Notes on a Designed Minibinder for a Helix-Turn-Helix Protein

The target is a helix-turn-helix type 11 domain-containing protein from Cupriavidus.

Target sequence: MTKTIRKMKNAWTTDELDILRANWGNGTPIKDWMHLLPSRSHSGIQARAREIGLGSRGKVSRIGRSITWKLICKLLADGKPRSTKEVAEEIEISRRSIDHCMRLMHGKGIRVGDWGPQGLDGVRSRLWILGFGPDVPRPPTPSRAERASRRWREIKKDPVRLAIRTARLRLKTAEQKGLLIRRDPAAAWF

Starting binder sequence: SDEEARKEMLSELSEYAAYIRESLKVLRNSIESPKGSPEKQMMIIDAISEYLNEMEATIKEYS

Predicted structure:
């Protein structure tokens, strides 16, 4: 019977893995947080991160150490939720750069803390805050039935609009039954 | 290994140099902007100082 003692030697604990995940992409060099992993070498930390698929530390670490990220953090430190557009305007860095930074740091120091008003296209903007907690879920888009119901309630509040719509429905029903009223040729040349 | 540690040090120093270069570009744009403010510009200068301090610390750590 073969012993598997080798599998248990130097195994990473759950606590160690939690520390690794929390610090890998937060923009802090490994040297600044490796003291939290006293049993692990710098190269051991890099190897383990590769094994569990945390991605390139250099790319995530580079964004986390960038001036763009530092300015985002300073702006959001007041706790006020802001859209990417608002952040870009306030720190005067391109919206594309801010979007890129938010995408890479999402879940690694920044989260969705609120949602903006519904625009004309039905889309709401993410409003960002600092933190590691879960995102606030996107509010549901009104269903087709809900939009129709709201529109109907708005029409009922206005007697003139209600009367006009009722008249249109009566005329449309008569056209479908007769098929002749809608296509009066004499009306076309007046 | 010592070679891997040296390559990591050089990579980190190169990254900090790039951060400084980017920060100088952002600083120049802020100075040229009608919306630029001394407070924002001082924040960028402070960030550059932090990058330089990190480079020095990196050299000491891998020495």

Every structure and every outcome described here is computed, and none has been measured in the laboratory.

Step 1 makes three mutations in the first helix of the binder: E12Y, Y19T and S23W. The result is a far poorer predicted binder, so the starting design remains the working design. Before the change, binder Glu12 forms a salt bridge with target Lys31, Tyr19 packs on target Arg62 and Arg65 and hydrogen-bonds to the backbone of Arg62, and Ser23 rests on target Ile67. Afterwards the model cannot place the complex reliably, so no new contacts can be read. A likely factor is that threonine is too small to replace the ring of tyrosine, but the three mutations cannot be separated.

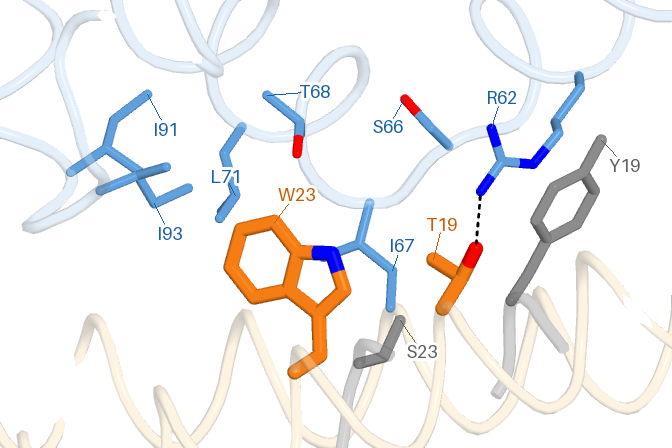
Close-up of S23W and Y19T, with the old side chains in gray, the new ones in orange and target residues including Arg62, Ile67 and Leu71 in blue. Only one of the repeated predictions is pictured each time, with dashes for its possible hydrogen bonds; the description keeps to bonds found in a majority of the models.

Step 2 combines E4K and Y19F in helix 1 with K40F in helix 2. Predicted affinity increases, and all three mutations enter the working design. Residue 4 has no steady target contact before or after. Phe19 gives up the hydrogen bond of the tyrosine but still packs on target Arg62 and Arg65, and now on Ser66. Lys40 had bonded to the backbone of target Glu90; Phe40 instead packs on target Leu71, Ile91 and Glu92. The binder also shifts in its pose, which blurs the credit. The new nonpolar contact with Leu71 and Ile91 probably helps.

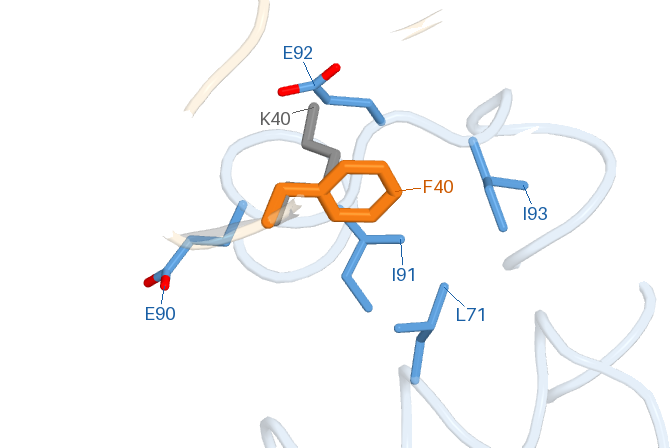
Close-up of K40F, with the old binder laid onto the new pose, near target Leu71, Glu90, Ile91, Glu92 and Ile93.

Step 3 tests A47Q and Y51F, both in helix 2. The pair is predicted to bind more weakly, and the working design is unchanged. Gln47 adds target Ile67 to the contact that Ala47 already has with Lys70. At position 51, tyrosine hydrogen-bonds through its side chain to the backbone of target Arg65 and Ile67 and packs on Lys70. Phenylalanine keeps the ring, packs on Arg65 and has no hydroxyl with which to make those bonds, which may be the cost. The salt bridge between binder Glu50 and target Lys70 also disappears.

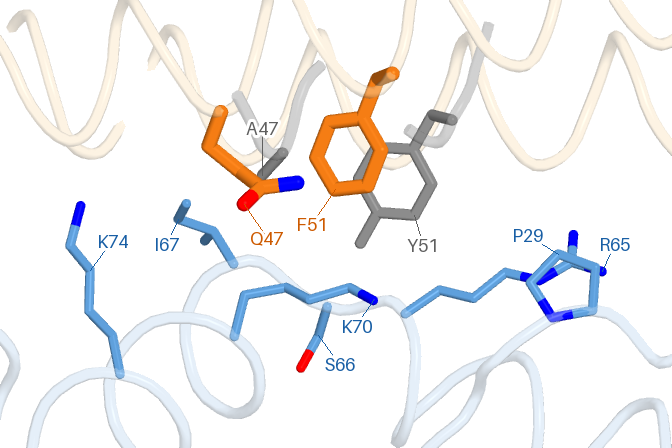
Close-up of Y51F and A47Q, with target Arg65, Ser66, Ile67, Lys70 and others nearby.

Step 4 changes the same stretch of helix 2 with E50W and Y51E. By the score this variant is far inferior, and it is set aside. Glu50 had formed salt bridges with target Lys70 and Lys74; Trp50 only packs on Lys70. Glu51 loses the tyrosine's backbone hydrogen bonds and has little left but a faint touch on Lys70. The pose moves too: binder Phe19 trades Arg62 for Ile67 and Lys70, and Met43 leaves Leu71. Losing a negative charge beside two lysines probably hurts, though Y51E may matter as much.

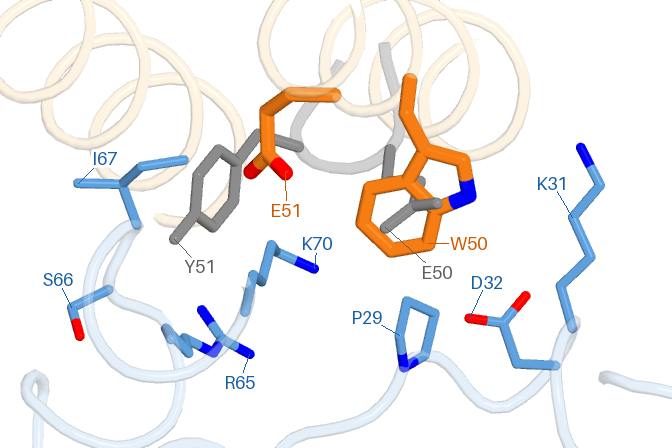
Close-up of Y51E and E50W, with target Lys31, Arg65, Ile67, Lys70 and others nearby.

Step 5 pairs F40E with Y51F. The variant is expected to be a much weaker binder, and the working design stands. Phe40 had been packing on target Leu71, Ile91 and Glu92, while Tyr51 held the backbone of Arg65 and Ile67. No dependable pose emerges for the variant, so its contacts are unknown. One plausible reason is that a charged glutamate suits nonpolar Leu71 and Ile91 poorly and would sit near the like charge of target Glu92.

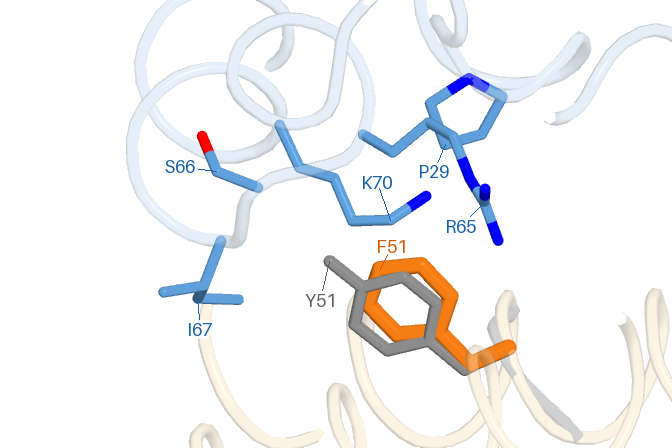
Close-up of Y51F, with the variant laid onto the earlier design's pose, near target Arg65, Ser66, Ile67, Lys70 and Pro29.

Step 6 introduces E12K in helix 1 and E54M in helix 2. Predicted affinity decreases sharply, and neither mutation is kept. In the working design, Glu12 hydrogen-bonds to target Ser56, whereas Glu54 has no lasting contact. The complex is again modelled without confidence. Both mutations remove negative charge from a binder that faces many target lysines and arginines, and E12K adds a positive one, so repulsion is a reasonable suspicion.

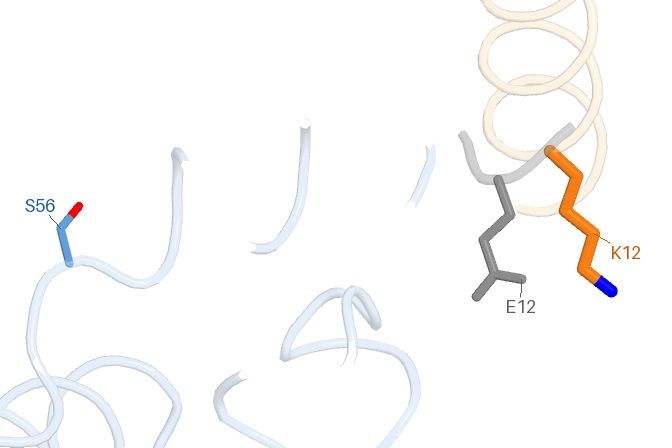
Close-up of E12K beside target Ser56.

Step 7 brings together E22D in helix 1 with A47Y and N53E in helix 2. The score is essentially level with that of the working design, which is retained. Asp22, one carbon shorter than glutamate, only grazes target Ile67, where Glu22 had packed. Tyr47 reaches both Ile67 and Lys70, and residue 53 touches nothing steadily in either form. As the pose shifts, binder Ser33 gains a hydrogen bond to target Glu92, while Ser30 and Ser37 lose theirs and Phe40 leaves Ile91. The gains and losses may simply offset each other.

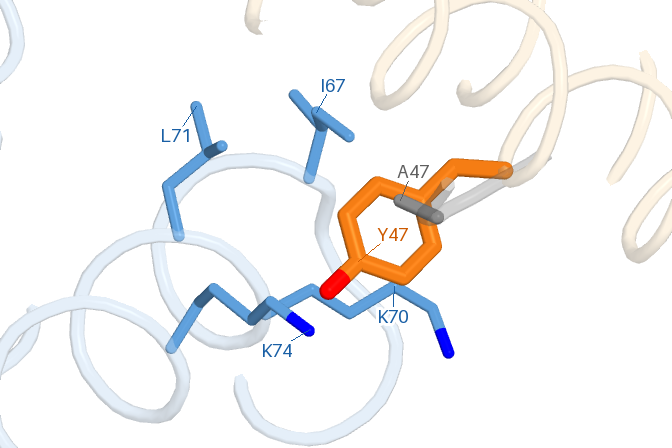
Close-up of A47Y, with target Ile67, Lys70, Leu71 and Lys74.

Step 8 consists of S30N, near the end of helix 1, and N53D in helix 2. This is a better predicted binder and becomes the working design. The direct contacts do not show why: Ser30 gives up a hydrogen bond to target Glu92, Asn30 merely brushes Ile91, and residue 53 has no steady contact before or after. Elsewhere, though, the pose shifts. Ser33 now bonds to Glu92, and binder Glu39 forms a salt bridge with target Lys74, while Glu50 loses its own link to that lysine. The new placement of Glu39 may contribute.

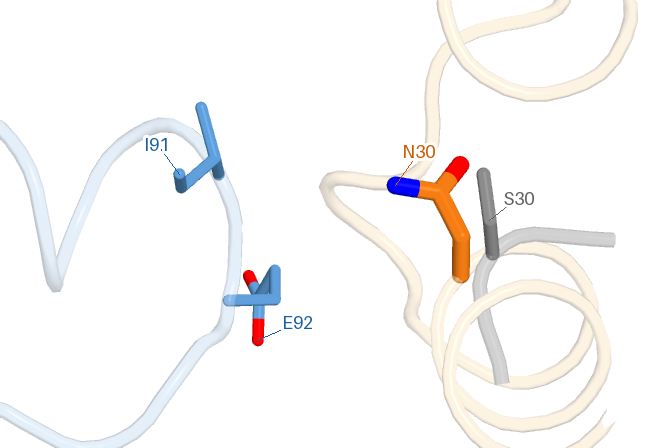
Close-up of S30N, with target Ile91 and Glu92.

Step 9 applies E50Q and Y51S. The pair is a poorer predicted binder, and the working design does not change. Glu50 had a salt bridge with target Lys70; neutral Gln50 packs on Lys31 instead. Ser51 makes no steady contact, so the tyrosine's packing and its hydrogen bonds to the backbone of Arg65 and Ile67 are both gone. Binder Phe19 gains Ile67 and Lys70 but leaves Arg62, and Phe40 and Ala47 each lose a contact. Serine is probably too small to do the work of tyrosine here.

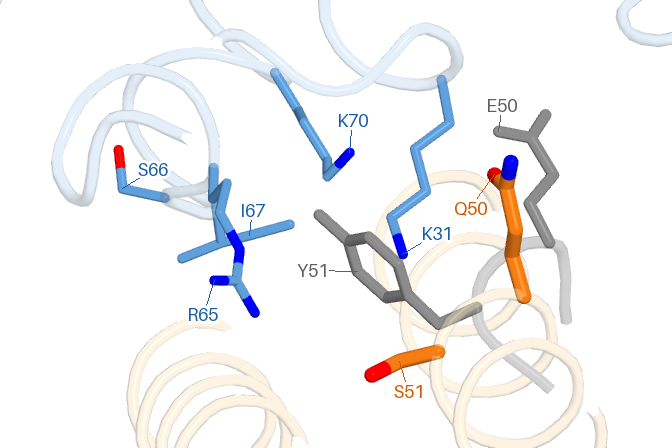
Close-up of Y51S and E50Q, with target Lys31, Arg65, Ser66, Ile67 and Lys70.

Step 10 makes M43G, A47Y and Y51I, all in helix 2. The combination is predicted to bind far more weakly and is not adopted. Met43 had packed on target Lys70, Leu71 and Lys74; Gly43, with no side chain, has no steady contact. Ile51 has none either. Tyr47 gains a good deal, packing on Arg65, Ser66, Ile67 and Lys70 and hydrogen-bonding to the backbone of Arg65. That gain evidently does not make up for the rest, perhaps because two anchoring side chains are lost at once.

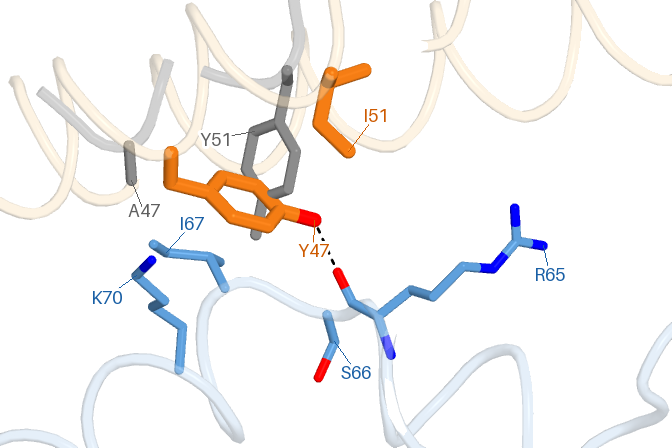
Close-up of A47Y and Y51I, with target Arg65, Ser66, Ile67 and Lys70.

Step 11 puts P34E in the loop between the helices and M43F in helix 2. The new version is superior by the score and becomes the working design. Residue 34 has no steady target contact in either form. Phe43 packs on the same three target residues as methionine did: Lys70, Leu71 and Lys74. Two neighboring contacts are even lost, Phe40 with Leu75 and Ala47 with Lys70, so the contact list does not explain the gain. An aromatic ring may simply suit this mix of leucine and lysine better.

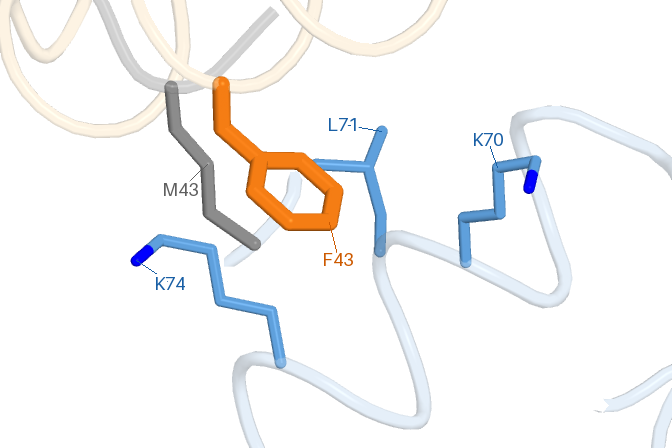
Close-up of M43F, with target Lys70, Leu71 and Lys74.

Step 12 joins K35N in the loop with F40K and E50W in helix 2. It is expected to be a weaker binder, and the working design stays in place. Residue 35 only skims target Glu92 either way. Lys40 regains the hydrogen bond to the backbone of Glu90 that the starting design had, but gives up the packing of Phe40 on Leu71 and Lys74. Trp50 packs on Lys70 in place of salt bridges with Lys31 and Lys70. Here one hydrogen bond seems a poor exchange for nonpolar packing, although E50W clouds the comparison.

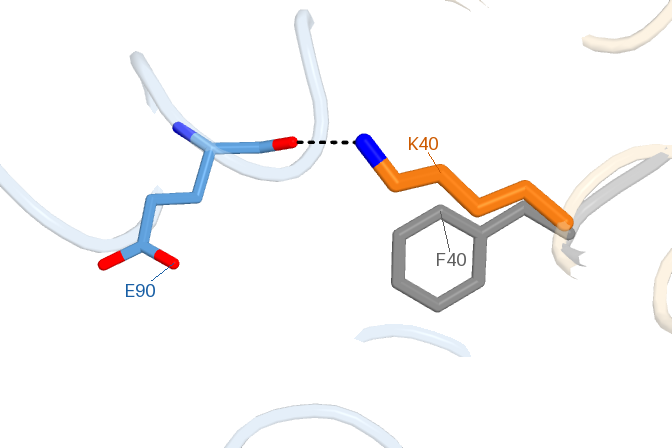
Close-up of F40K, with the old binder laid onto the new pose, near target Glu90.

Step 13 tries F19L and S23D in helix 1. Predicted affinity falls by a large margin, and the working design is kept. Phe19 had packed on target Arg62, Arg65 and Ser66, and Ser23 on Ile67. The variant has no reliable pose to compare. Leucine is nonpolar but lacks the flat ring that can lie against arginine, and that may be the weakness, while S23D sets a charge beside an isoleucine.

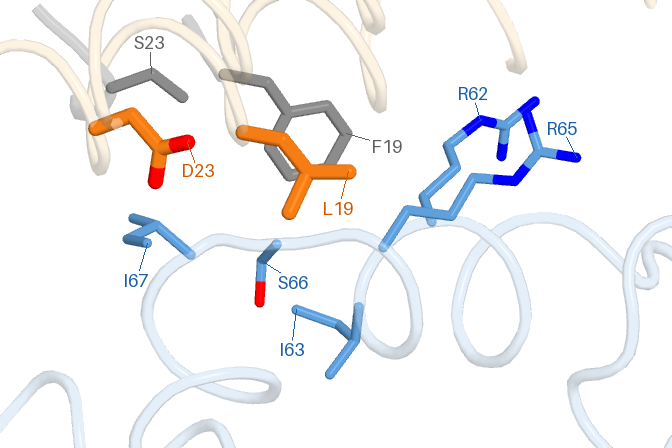
Close-up of F19L and S23D, with target Arg62, Ile63, Arg65, Ser66 and Ile67.

Step 14 contains N30S, which restores the original serine, and I44L in helix 2. The variant is a poorer predicted binder, and the working design is unaltered. Residue 30 has only marginal contact with the target in both forms, and Leu44 packs on the same target residues as Ile44 did, Ile67 and Leu71. The contacts therefore do not account for the drop.

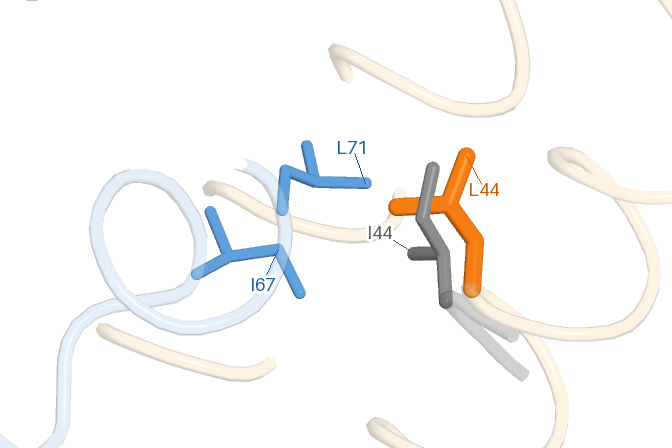
Close-up of I44L, with target Ile67 and Leu71.

Step 15 places two arginines in helix 2, I44R and E54R. By the score the result is far inferior, and it goes no further. Ile44 had packed on target Ile67 and Leu71, and Glu54 had formed a salt bridge with target Arg57. The model offers no trustworthy pose. Arginine at 54 would face Arg57 with like charge, a probable source of trouble.

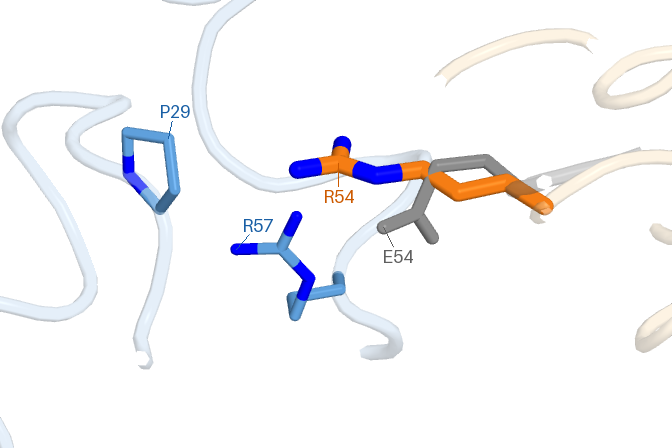
Close-up of E54R, with the variant laid onto the earlier design's pose, near target Pro29 and Arg57.

Step 16 alters K7E and Y16F in helix 1 and E50H in helix 2. Predicted binding is about the same, so the working design is retained. Residue 7 makes no steady contact, and residue 16 only brushes the target. His50 just touches target Lys70, where Glu50 had salt bridges with Lys31 and Lys70. The contacts do not explain how that loss goes unpunished; another mutation may compensate.

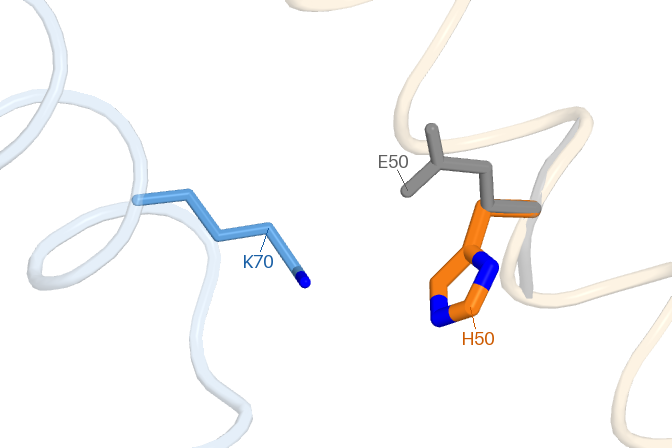
Close-up of E50H, with the old binder laid onto the new pose, near target Lys70.

Step 17 gathers E22N, F40Q and F43L. The trio is a far poorer predicted binder and is rejected. Asn22 loses Ile67. Gln40 hydrogen-bonds to the backbone of target Ile91 but no longer packs on Leu71 and Lys74. Leu43 keeps Leu71 and Lys74 but drops Lys70. Binder Ser33 and Glu39 also lose their bonds to Glu92 and Lys74. Replacing two aromatic rings with smaller or more polar groups is a likely cause.

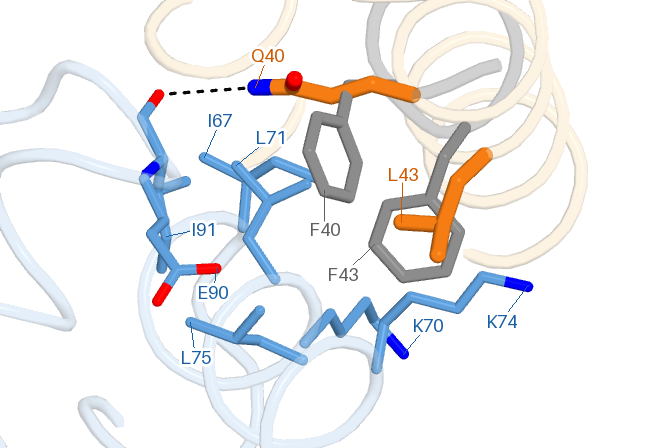
Close-up of F40Q and F43L, with target Ile67, Lys70, Leu71, Lys74, Ile91 and others nearby.

The best design overall is the one from step 11. It carries E4K, Y19F, S30N, P34E, K40F, M43F and N53D, and is predicted to bind far more tightly than the starting design.

Final binder sequence: SDEKARKEMLSELSEYAAFIRESLKVLRNNIESEKGSPEFQMFIIDAISEYLDEMEATIKEYS

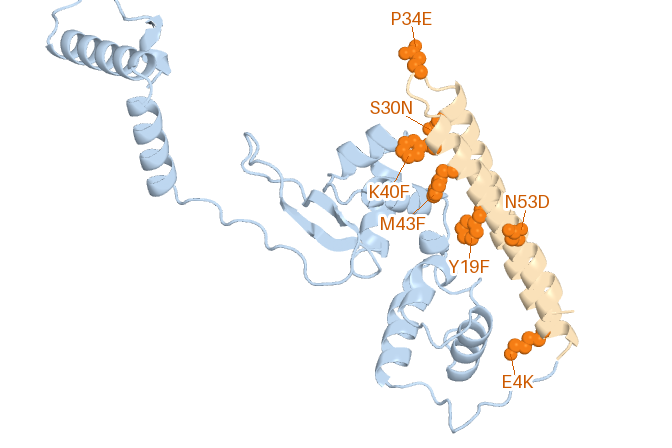
The whole final complex, with the target in pale blue, the binder in pale orange and the side chains that differ from the start as orange spheres.

What does this target want from a binder? The predictions favor aromatic side chains at binder positions 19, 40 and 43. Phe19 lies against target Arg62 and Arg65, while Phe40 and Phe43 cover Leu71 and the neighboring lysines. Polar or charged replacements at 40 all score worse, even when they gain a backbone hydrogen bond, though always alongside other mutations. Position 51 favors tyrosine, which combines a ring with hydrogen bonds to the backbone of Arg65 and Ile67; every substitute tried there, phenylalanine included, belongs to a losing combination. Position 44 favors isoleucine against Ile67 and Leu71.

Around this core, the target's many lysines and arginines favor acidic side chains: Glu15 with Arg65, Glu39 with Lys74, Glu50 with Lys31 and Lys70, and Glu54 with Arg57. The case for Glu50 is less firm, since histidine is tolerated in one combination. The predictions advise against positive charge at positions 12 and 54, and against shrinking the side chains at 19, 43 and 51. Because every step changes at least two residues, these are patterns across combinations, and single mutations would be the way to test them.